Scientist: The target is a class I/II-fold, pyridoxal phosphate-dependent aminotransferase from Pseudomonadota.

Target sequence: MIATRTTLSQQLTALGFEVLPSAANFIFVRHPAHDAASLAAELRAHSIIVRHFRQPRIEQYLRISIGSDAECAALVQVLTERVGA

The starting minibinder, 92 residues long: SEFKLSEKEQEKLGKKILKIAKSSKSKEDTTERVAKAIKNNPDFMRLLMQLLADDFLSDEQEEVEDLLLDAVNAPDELLDNFFSMIAEMGKQ

Predicted starting complex, target first:
């Protein structure tokens, strides 16, 4: 869990995400150049579910559950293609 | 622990939030009253953190979470506290 969370956070930071400090079983992330609802829709199109919020001051954050290493790698792969190009 | 509410405590607090929503005159009134509840009892913010940590929420729990998020979204103090508690969550 901790090593997986740290690796995921580092990978998302490398893609330009802002990753909030967290000791929980999830992380909060946002990307200044990409809309959270659009990213959530792209992930859902690849069968990856993250939580997105409608409240205006929170809406650009995604809540990403820390799953297995394979689940996290799949998530990073989708986001790399969408934002890292 | 400081961040952990029992299942019974979570249910009791959730019912209080739903009661506010049902008795309020408007969405704005609900948000103001829930924000006051959070300011007066830190267990409501703990409830929100535990709801955020749960991958599977009932429809009722989703409504409670949404009402709490509406309330923390408005004032800077509660929004700052919300993000600070995410960082502290799970350290216990």
């Amino acid at each position: 869990m901790i090593a997986t969370r740290t690796t995921l956070s580092q990978q998302l930071t490398a893609l330009g995400f802002e990753v909030l400090p967290s000791a929980a079983n999830f992380i909060f992330v946002r990307h200044p150049a990409h809309d959270a609802a659009s990213l959530a829709a792209e992930l859902r199109a690849h069968s990856i579910i993250v939580r997105h919020f409608r409240q205006p001051r929170i809406e650009q954050y995604l809540r990403i559950s820390i799953g297995s290493d394979a689940e996290c790698a799949a998530l990073v792969q989708v986001l790399t293609e969408r934002v890292g190009a | 622990s400081e961040f952990k509410l029992s299942e019974k405590e979570q249910e009791k607090l959730g019912k209080k939030i739903l009661k506010i929503a049902k008795s309020s005159k408007s969405k704005e009134d609900t948000t103001e009253r829930v924000a006051k509840a959070i300011k007066n009892n830190p267990d409501f913010m703990r409830l929100l953190m535990q709801l955020l940590a749960d991958d599977f929420l009932s429809d009722e729990q989703e409504e409670v979470e949404d009402l709490l998020l509406d309330a923390v979204n408005a004032p800077d103090e509660l929004l700052d506290n919300f993000f600070s508690m995410i960082a502290e969550m799970g350290k216990q």

How does it sit?

Colleague: All structures and binding effects here are computed, not measured. The binder's Leu52 in helix 3, Leu69 in helix 4, and Phe83 and Ile86 in helix 5 cover a hydrophobic patch around target Phe26, Phe28 and Phe53. Binder Asp55, Glu65, Asp66 and Asp76 form salt bridges with target Arg63, Arg51, Arg54 and Arg57, respectively.

Scientist: Are the binder mutations Glu65 to Arg and Leu69 to Arg beneficial, detrimental or neutral?

Colleague: Strongly detrimental, by prediction. No reliable pose emerges. Positive charges replace a salt bridge and a hydrophobic contact, and the target's arginines probably repel them.

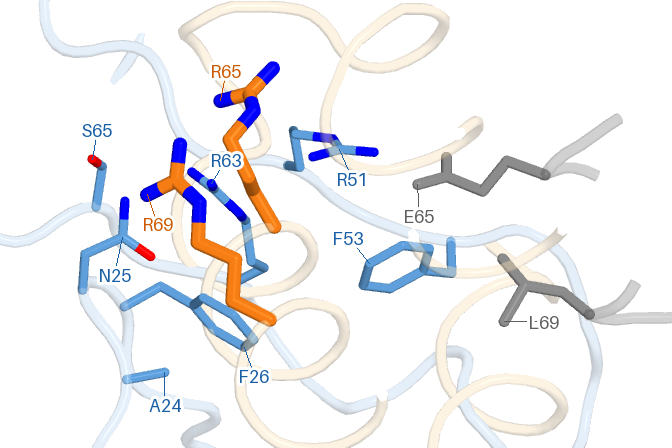
Leu69 to Arg and Glu65 to Arg laid onto the parent's pose, with old side chains gray, new ones orange, and target residues including Arg51 and Phe53 blue. Dashes in these pictures mark polar contacts in a single prediction; the text counts only contacts that most of the models share.

Scientist: Do Glu65 to Met, Pro75 to Asp and Ala87 to Pro improve binding?

Colleague: Yes, predicted binding improves, making this variant the parent. Met65 lies against target Arg51, while binder Glu62 takes over the salt bridge. Position 87 still meets target Pro21, and 75 still grazes Arg57. No single mutation can be credited.

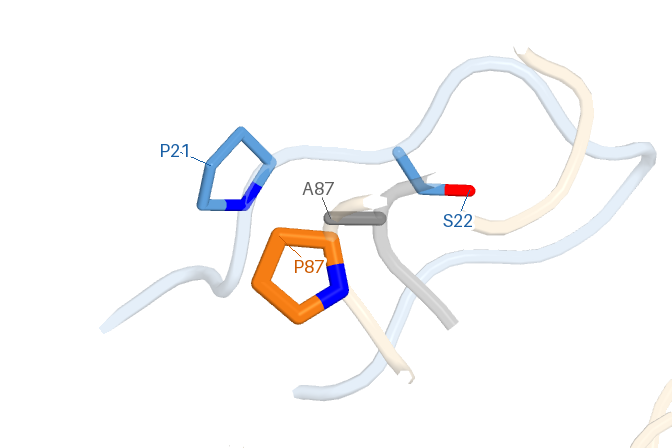
Ala87 to Pro beside target Pro21 and Ser22.

Scientist: Is Lys4 to Tyr with Gln50 to Asn a gain or a loss?

Colleague: A predicted gain, and both are carried forward. Neither position has a steady target contact before or after, so the contacts don't explain it.

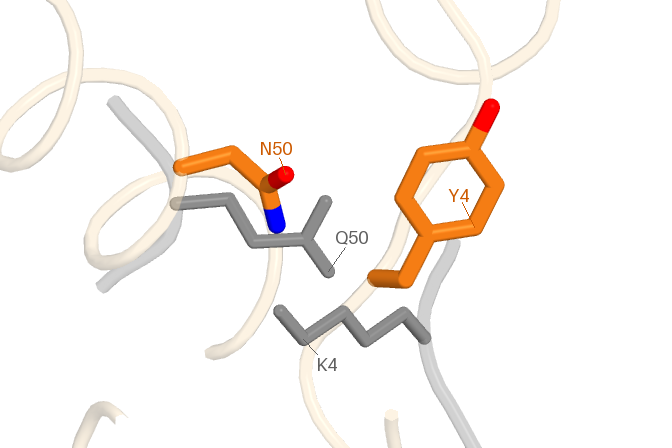
Lys4 to Tyr and Gln50 to Asn, with no target residue close enough to draw.

Scientist: Do Leu51 to Val and Phe83 to Glu favour binding or disfavour it?

Colleague: They are predicted to disfavour it, so the parent stays. Position 51 remains peripheral. Glu83 hydrogen-bonds to target Tyr61, probably a poor exchange for the ring's packing against Leu20 and Tyr61.

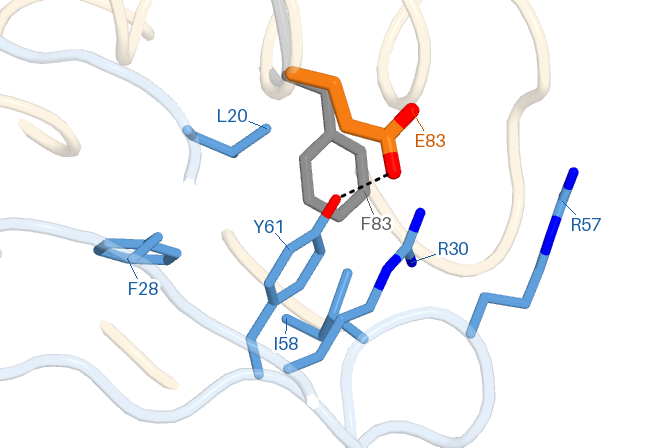
Phe83 to Glu near target Leu20, Phe28 and Tyr61.

Scientist: Do Leu52 to Phe and Asp66 to His strengthen the hold?

Colleague: Yes, modelled binding strengthens, and this becomes the parent. Phe52 keeps leucine's contacts with target Phe28 and Phe53 and adds packing against Phe26 and Arg63, plausibly filling the aromatic patch better. His66 rests against target Arg54 in place of a salt bridge and still hydrogen-bonds to Gln55.

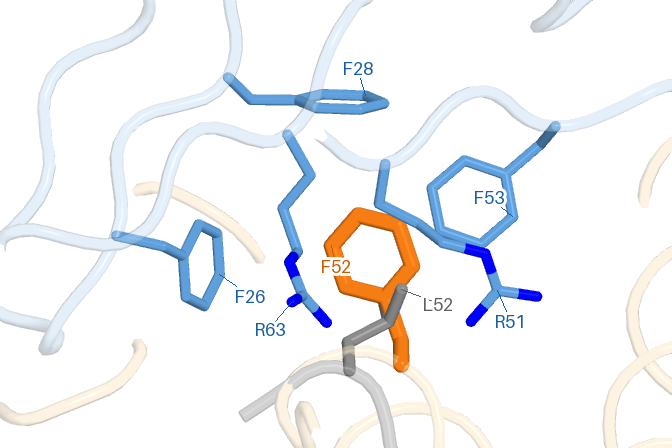
Leu52 to Phe among target Phe26, Phe28, Phe53 and Arg63.

Scientist: How would you label Glu62 to Lys with His66 to Trp?

Colleague: Detrimental in the prediction. Lys62 loses the salt bridge to target Arg51, and Trp66 stays against Arg54 but drops the hydrogen bond to Gln55. Either loss could matter.

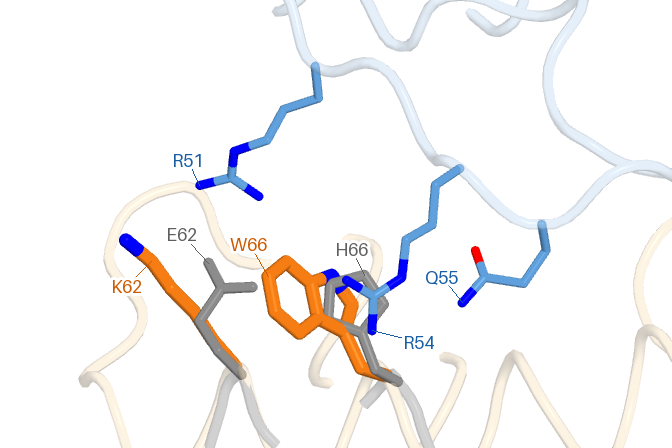
His66 to Trp and Glu62 to Lys near target Arg51, Arg54 and Gln55.

Scientist: Does His66 to Asp with Asn73 to Asp improve binding?

Colleague: No, it's predicted to be roughly neutral, and the parent stands. Asp73 keeps asparagine's contacts with target Gln55 and Arg57. Asp66 only brushes Arg54 and Gln55, suggesting that histidine's contacts are dispensable.

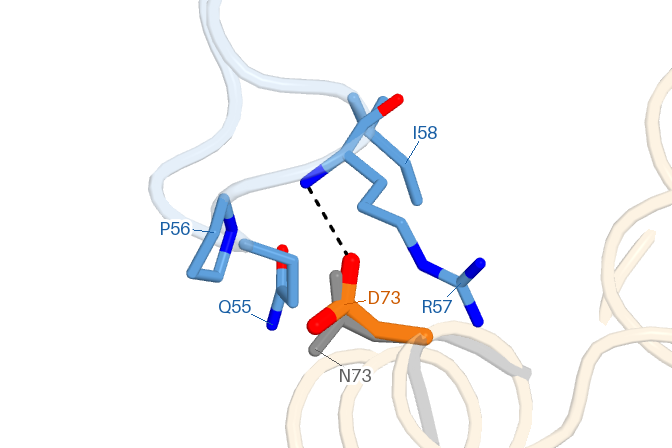
Asn73 to Asp beside target Gln55 and Arg57.

Scientist: Are Glu62 to Leu, Leu69 to Phe and Asp70 to Phe a gain or a loss?

Colleague: A large predicted loss. Phe69 keeps target Phe53 and exchanges Gln55 for Ile58. Position 62 loses its salt bridge to target Arg51, and 70 its hydrogen bond to Gln55. Hydrophobic bulk seems a poor match for these polar partners.

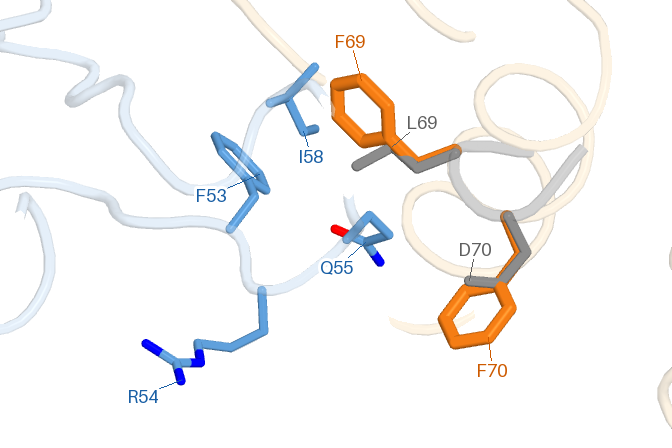
Leu69 to Phe and Asp70 to Phe near target Phe53, Gln55 and Ile58.

Scientist: Do Glu62 to Asp, Leu69 to Glu and Asp75 to Leu favour binding or disfavour it?

Colleague: They strongly disfavour it in the prediction, leaving no dependable pose. One plausible cause is the cost of burying a charge where Leu69 covers target Phe53.

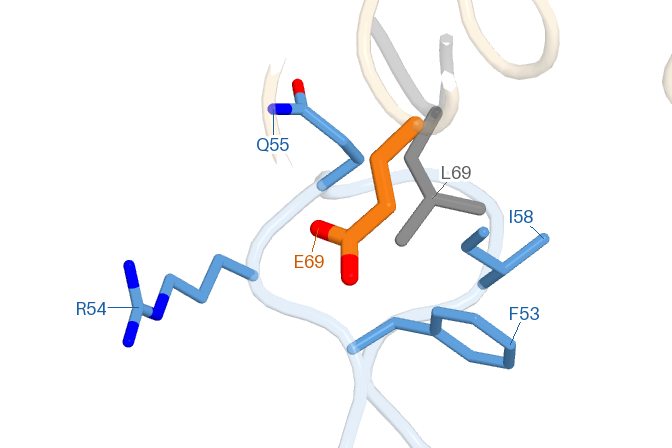
Leu69 to Glu with target Phe53, Gln55 and Ile58.

Scientist: Do Phe52 to Leu and Asn73 to Asp strengthen the hold?

Colleague: No, computed binding weakens. Leu52 gives up packing against target Phe26 and Arg63, while position 73 keeps its contacts. Since Asp73 also appears in the neutral variant, the missing ring is the likelier cause.

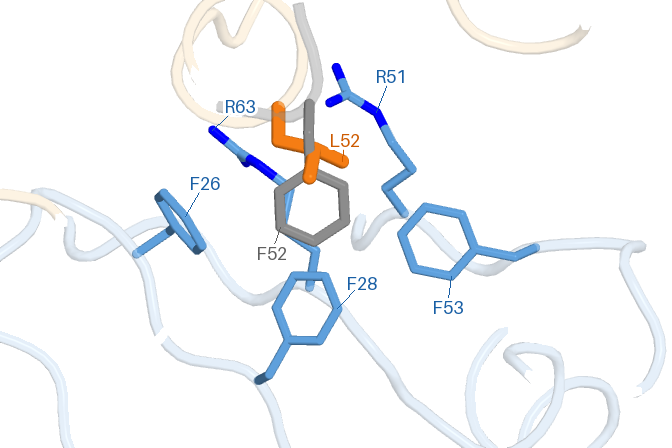
Phe52 to Leu among target Phe26, Phe28, Phe53 and Arg63.

Scientist: Is Phe83 to Leu with Pro87 to Lys beneficial, detrimental or neutral?

Colleague: Detrimental, as modelled. Leu83 retains target Tyr61 but no longer reaches Phe28, and position 87 shifts from target Pro21 to Leu20. Binder Met89 also loses a backbone hydrogen bond to target Ala24, so this end may sit less snugly.

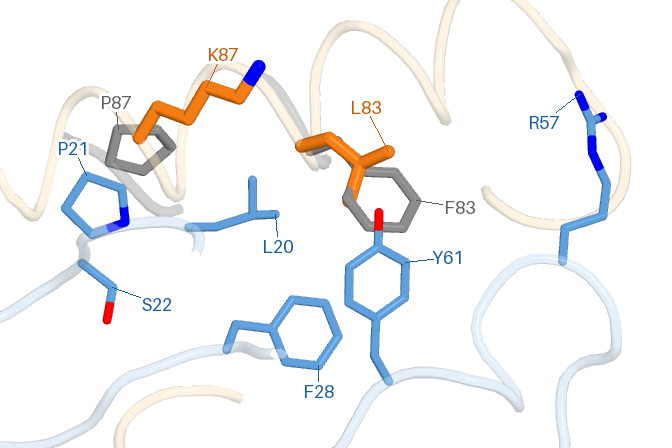
Phe83 to Leu and Pro87 to Lys near target Leu20, Pro21, Phe28 and Tyr61.

Scientist: Do Asp70 to Glu, Phe83 to His and Ile86 to Phe improve binding?

Colleague: No, predicted binding worsens. Glu70 keeps the bond to target Gln55, and Phe86 adds contacts with Ser22 and Ala23. However, the more polar His83 leaves target Phe28 and Tyr61 for Leu20, which may outweigh those additions.

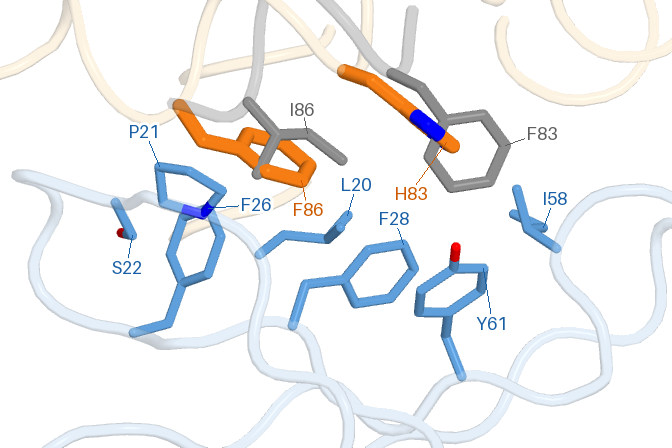
Ile86 to Phe and Phe83 to His near target Leu20, Phe26, Phe28 and Tyr61.

Scientist: Is Ala53 to Val with Phe83 to Tyr a gain or a loss?

Colleague: A wash, by prediction, so neither is kept. Val53 meets target Phe26 just as alanine does. Tyr83 preserves packing with target Phe28 and Tyr61, which may be why it is tolerated. It adds Leu20 and a hydrogen bond to the Arg57 backbone, without net benefit to the variant.

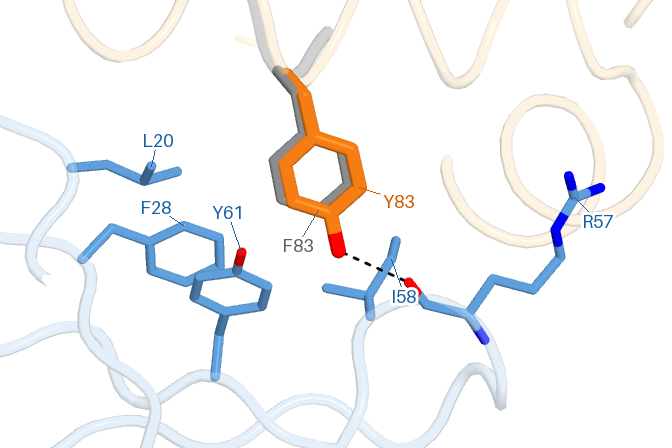
Phe83 to Tyr among target Leu20, Phe28, Arg57 and Tyr61.

Scientist: Do Glu62 to Asp, Asp70 to Ser and Ile86 to Trp favour binding or disfavour it?

Colleague: They are predicted to disfavour it heavily. Ser70 still bonds to target Gln55, but the shorter Asp62 scarcely reaches Arg51. Trp86 keeps target Phe26 while losing Leu20 and Phe28, perhaps because it is too bulky for isoleucine's niche.

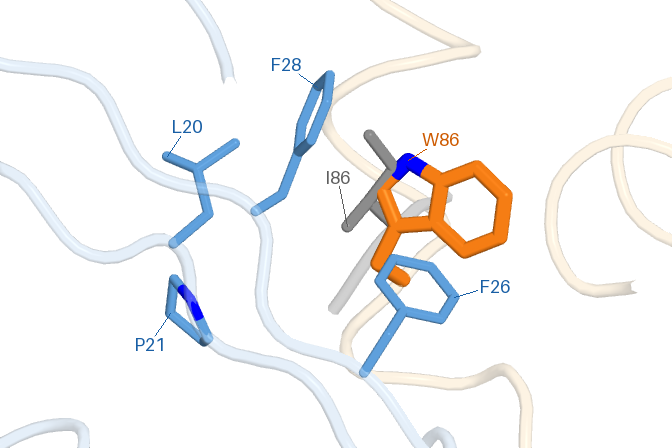
Ile86 to Trp near target Leu20, Phe26 and Phe28.

Scientist: Do Glu62 to Thr, Leu69 to Val and Leu79 to Ile strengthen the hold?

Colleague: No, it is expected to weaken. Val69 retains target Phe53 and Gln55, and Ile79 adds Ile58 to its Arg57 contact. Thr62 loses the salt bridge to target Arg51, a plausible cost, though the smaller valine could contribute too.

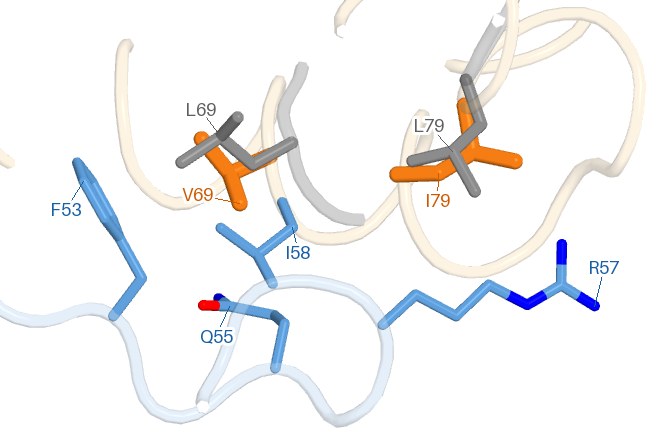
Leu69 to Val and Leu79 to Ile beside target Phe53, Gln55, Arg57 and Ile58.

Scientist: Which label fits Asp76 to Glu, Leu79 to Glu and Met89 to Gly?

Colleague: Strongly detrimental, as computed. The salt bridge to target Arg57 moves from position 76 to 79. Gly89 loses methionine's packing against target Phe26 and its backbone hydrogen bonds with Ala23 and Ala24, possibly because glycine loosens the loop.

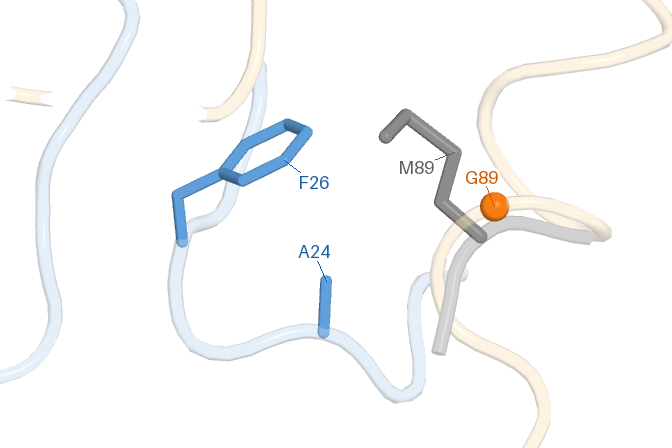
Met89 to Gly beside target Ala24 and Phe26.

Scientist: Do Ala35 to Val, Phe52 to Asn and Asp76 to Lys improve binding?

Colleague: No, modelled binding gets worse. Position 35 makes no lasting contact either way. Of the ring's packing partners, Asn52 retains only target Phe28, and Lys76 forfeits the salt bridge to Arg57. Both could contribute.

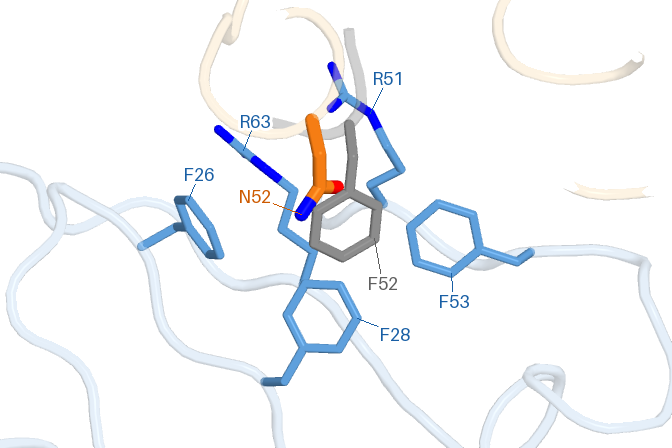
Phe52 to Asn among target Phe26, Phe28 and Phe53.

Scientist: Are Phe52 to Asp, Ala53 to Leu and Asp55 to Thr a gain or a loss?

Colleague: A large predicted loss. Asp52 forms salt bridges with target Arg51 and Arg63 but abandons Phe26 and Phe28. Leu53 still meets target Phe26, while Thr55 loses aspartate's links to Arg63 and Ser65. The new charge pairs apparently cannot cover those losses.

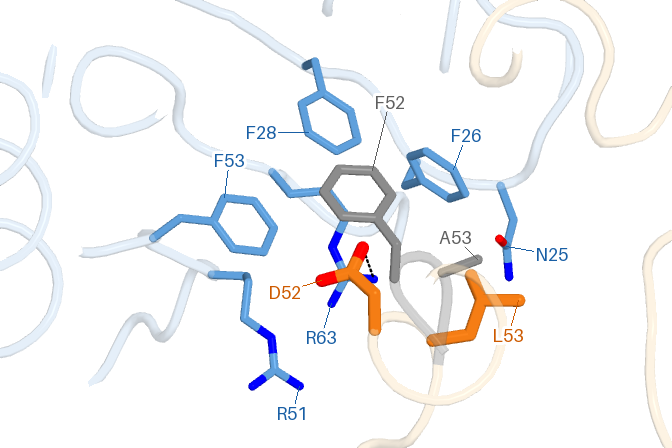
Phe52 to Asp and Ala53 to Leu near target Phe26, Phe28, Arg51 and Arg63.

Scientist: Which design is best overall?

Colleague: The parent carrying Lys4 to Tyr, Gln50 to Asn, Leu52 to Phe, Glu65 to Met, Asp66 to His, Pro75 to Asp and Ala87 to Pro. It has a confidently modelled interface and is predicted to bind far better than the start.

Its sequence: SEFYLSEKEQEKLGKKILKIAKSSKSKEDTTERVAKAIKNNPDFMRLLMNLFADDFLSDEQEEVMHLLLDAVNADDELLDNFFSMIPEMGKQ

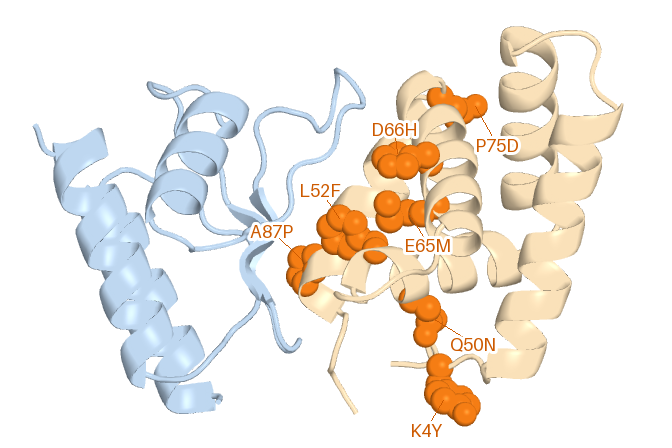
The final complex, with the target pale blue, the binder pale orange and side chains that differ from the start as orange spheres.

Scientist: What does this target want from a binder?

Colleague: The predictions favour a hydrophobic centre with a polar, largely acidic rim, though the grouped mutations leave each position's role an inference. In the centre, they favour Phe52 against the target's three phenylalanines, Leu69 over target Phe53, and Phe or Tyr at 83 against target Phe28 and Tyr61. Ile86 and Met89 extend that packing, with the Met89 backbone bonded to target Ala23 and Ala24.

At the rim, they favour binder Asp55, Glu62 and Asp76 facing target Arg63, Arg51 and Arg57, and a hydrogen-bonding side chain at 70 for target Gln55. They argue against charges at 52, 69 or 83, tryptophan at 86, glycine at 89, and swapping the rim's acids for positive residues.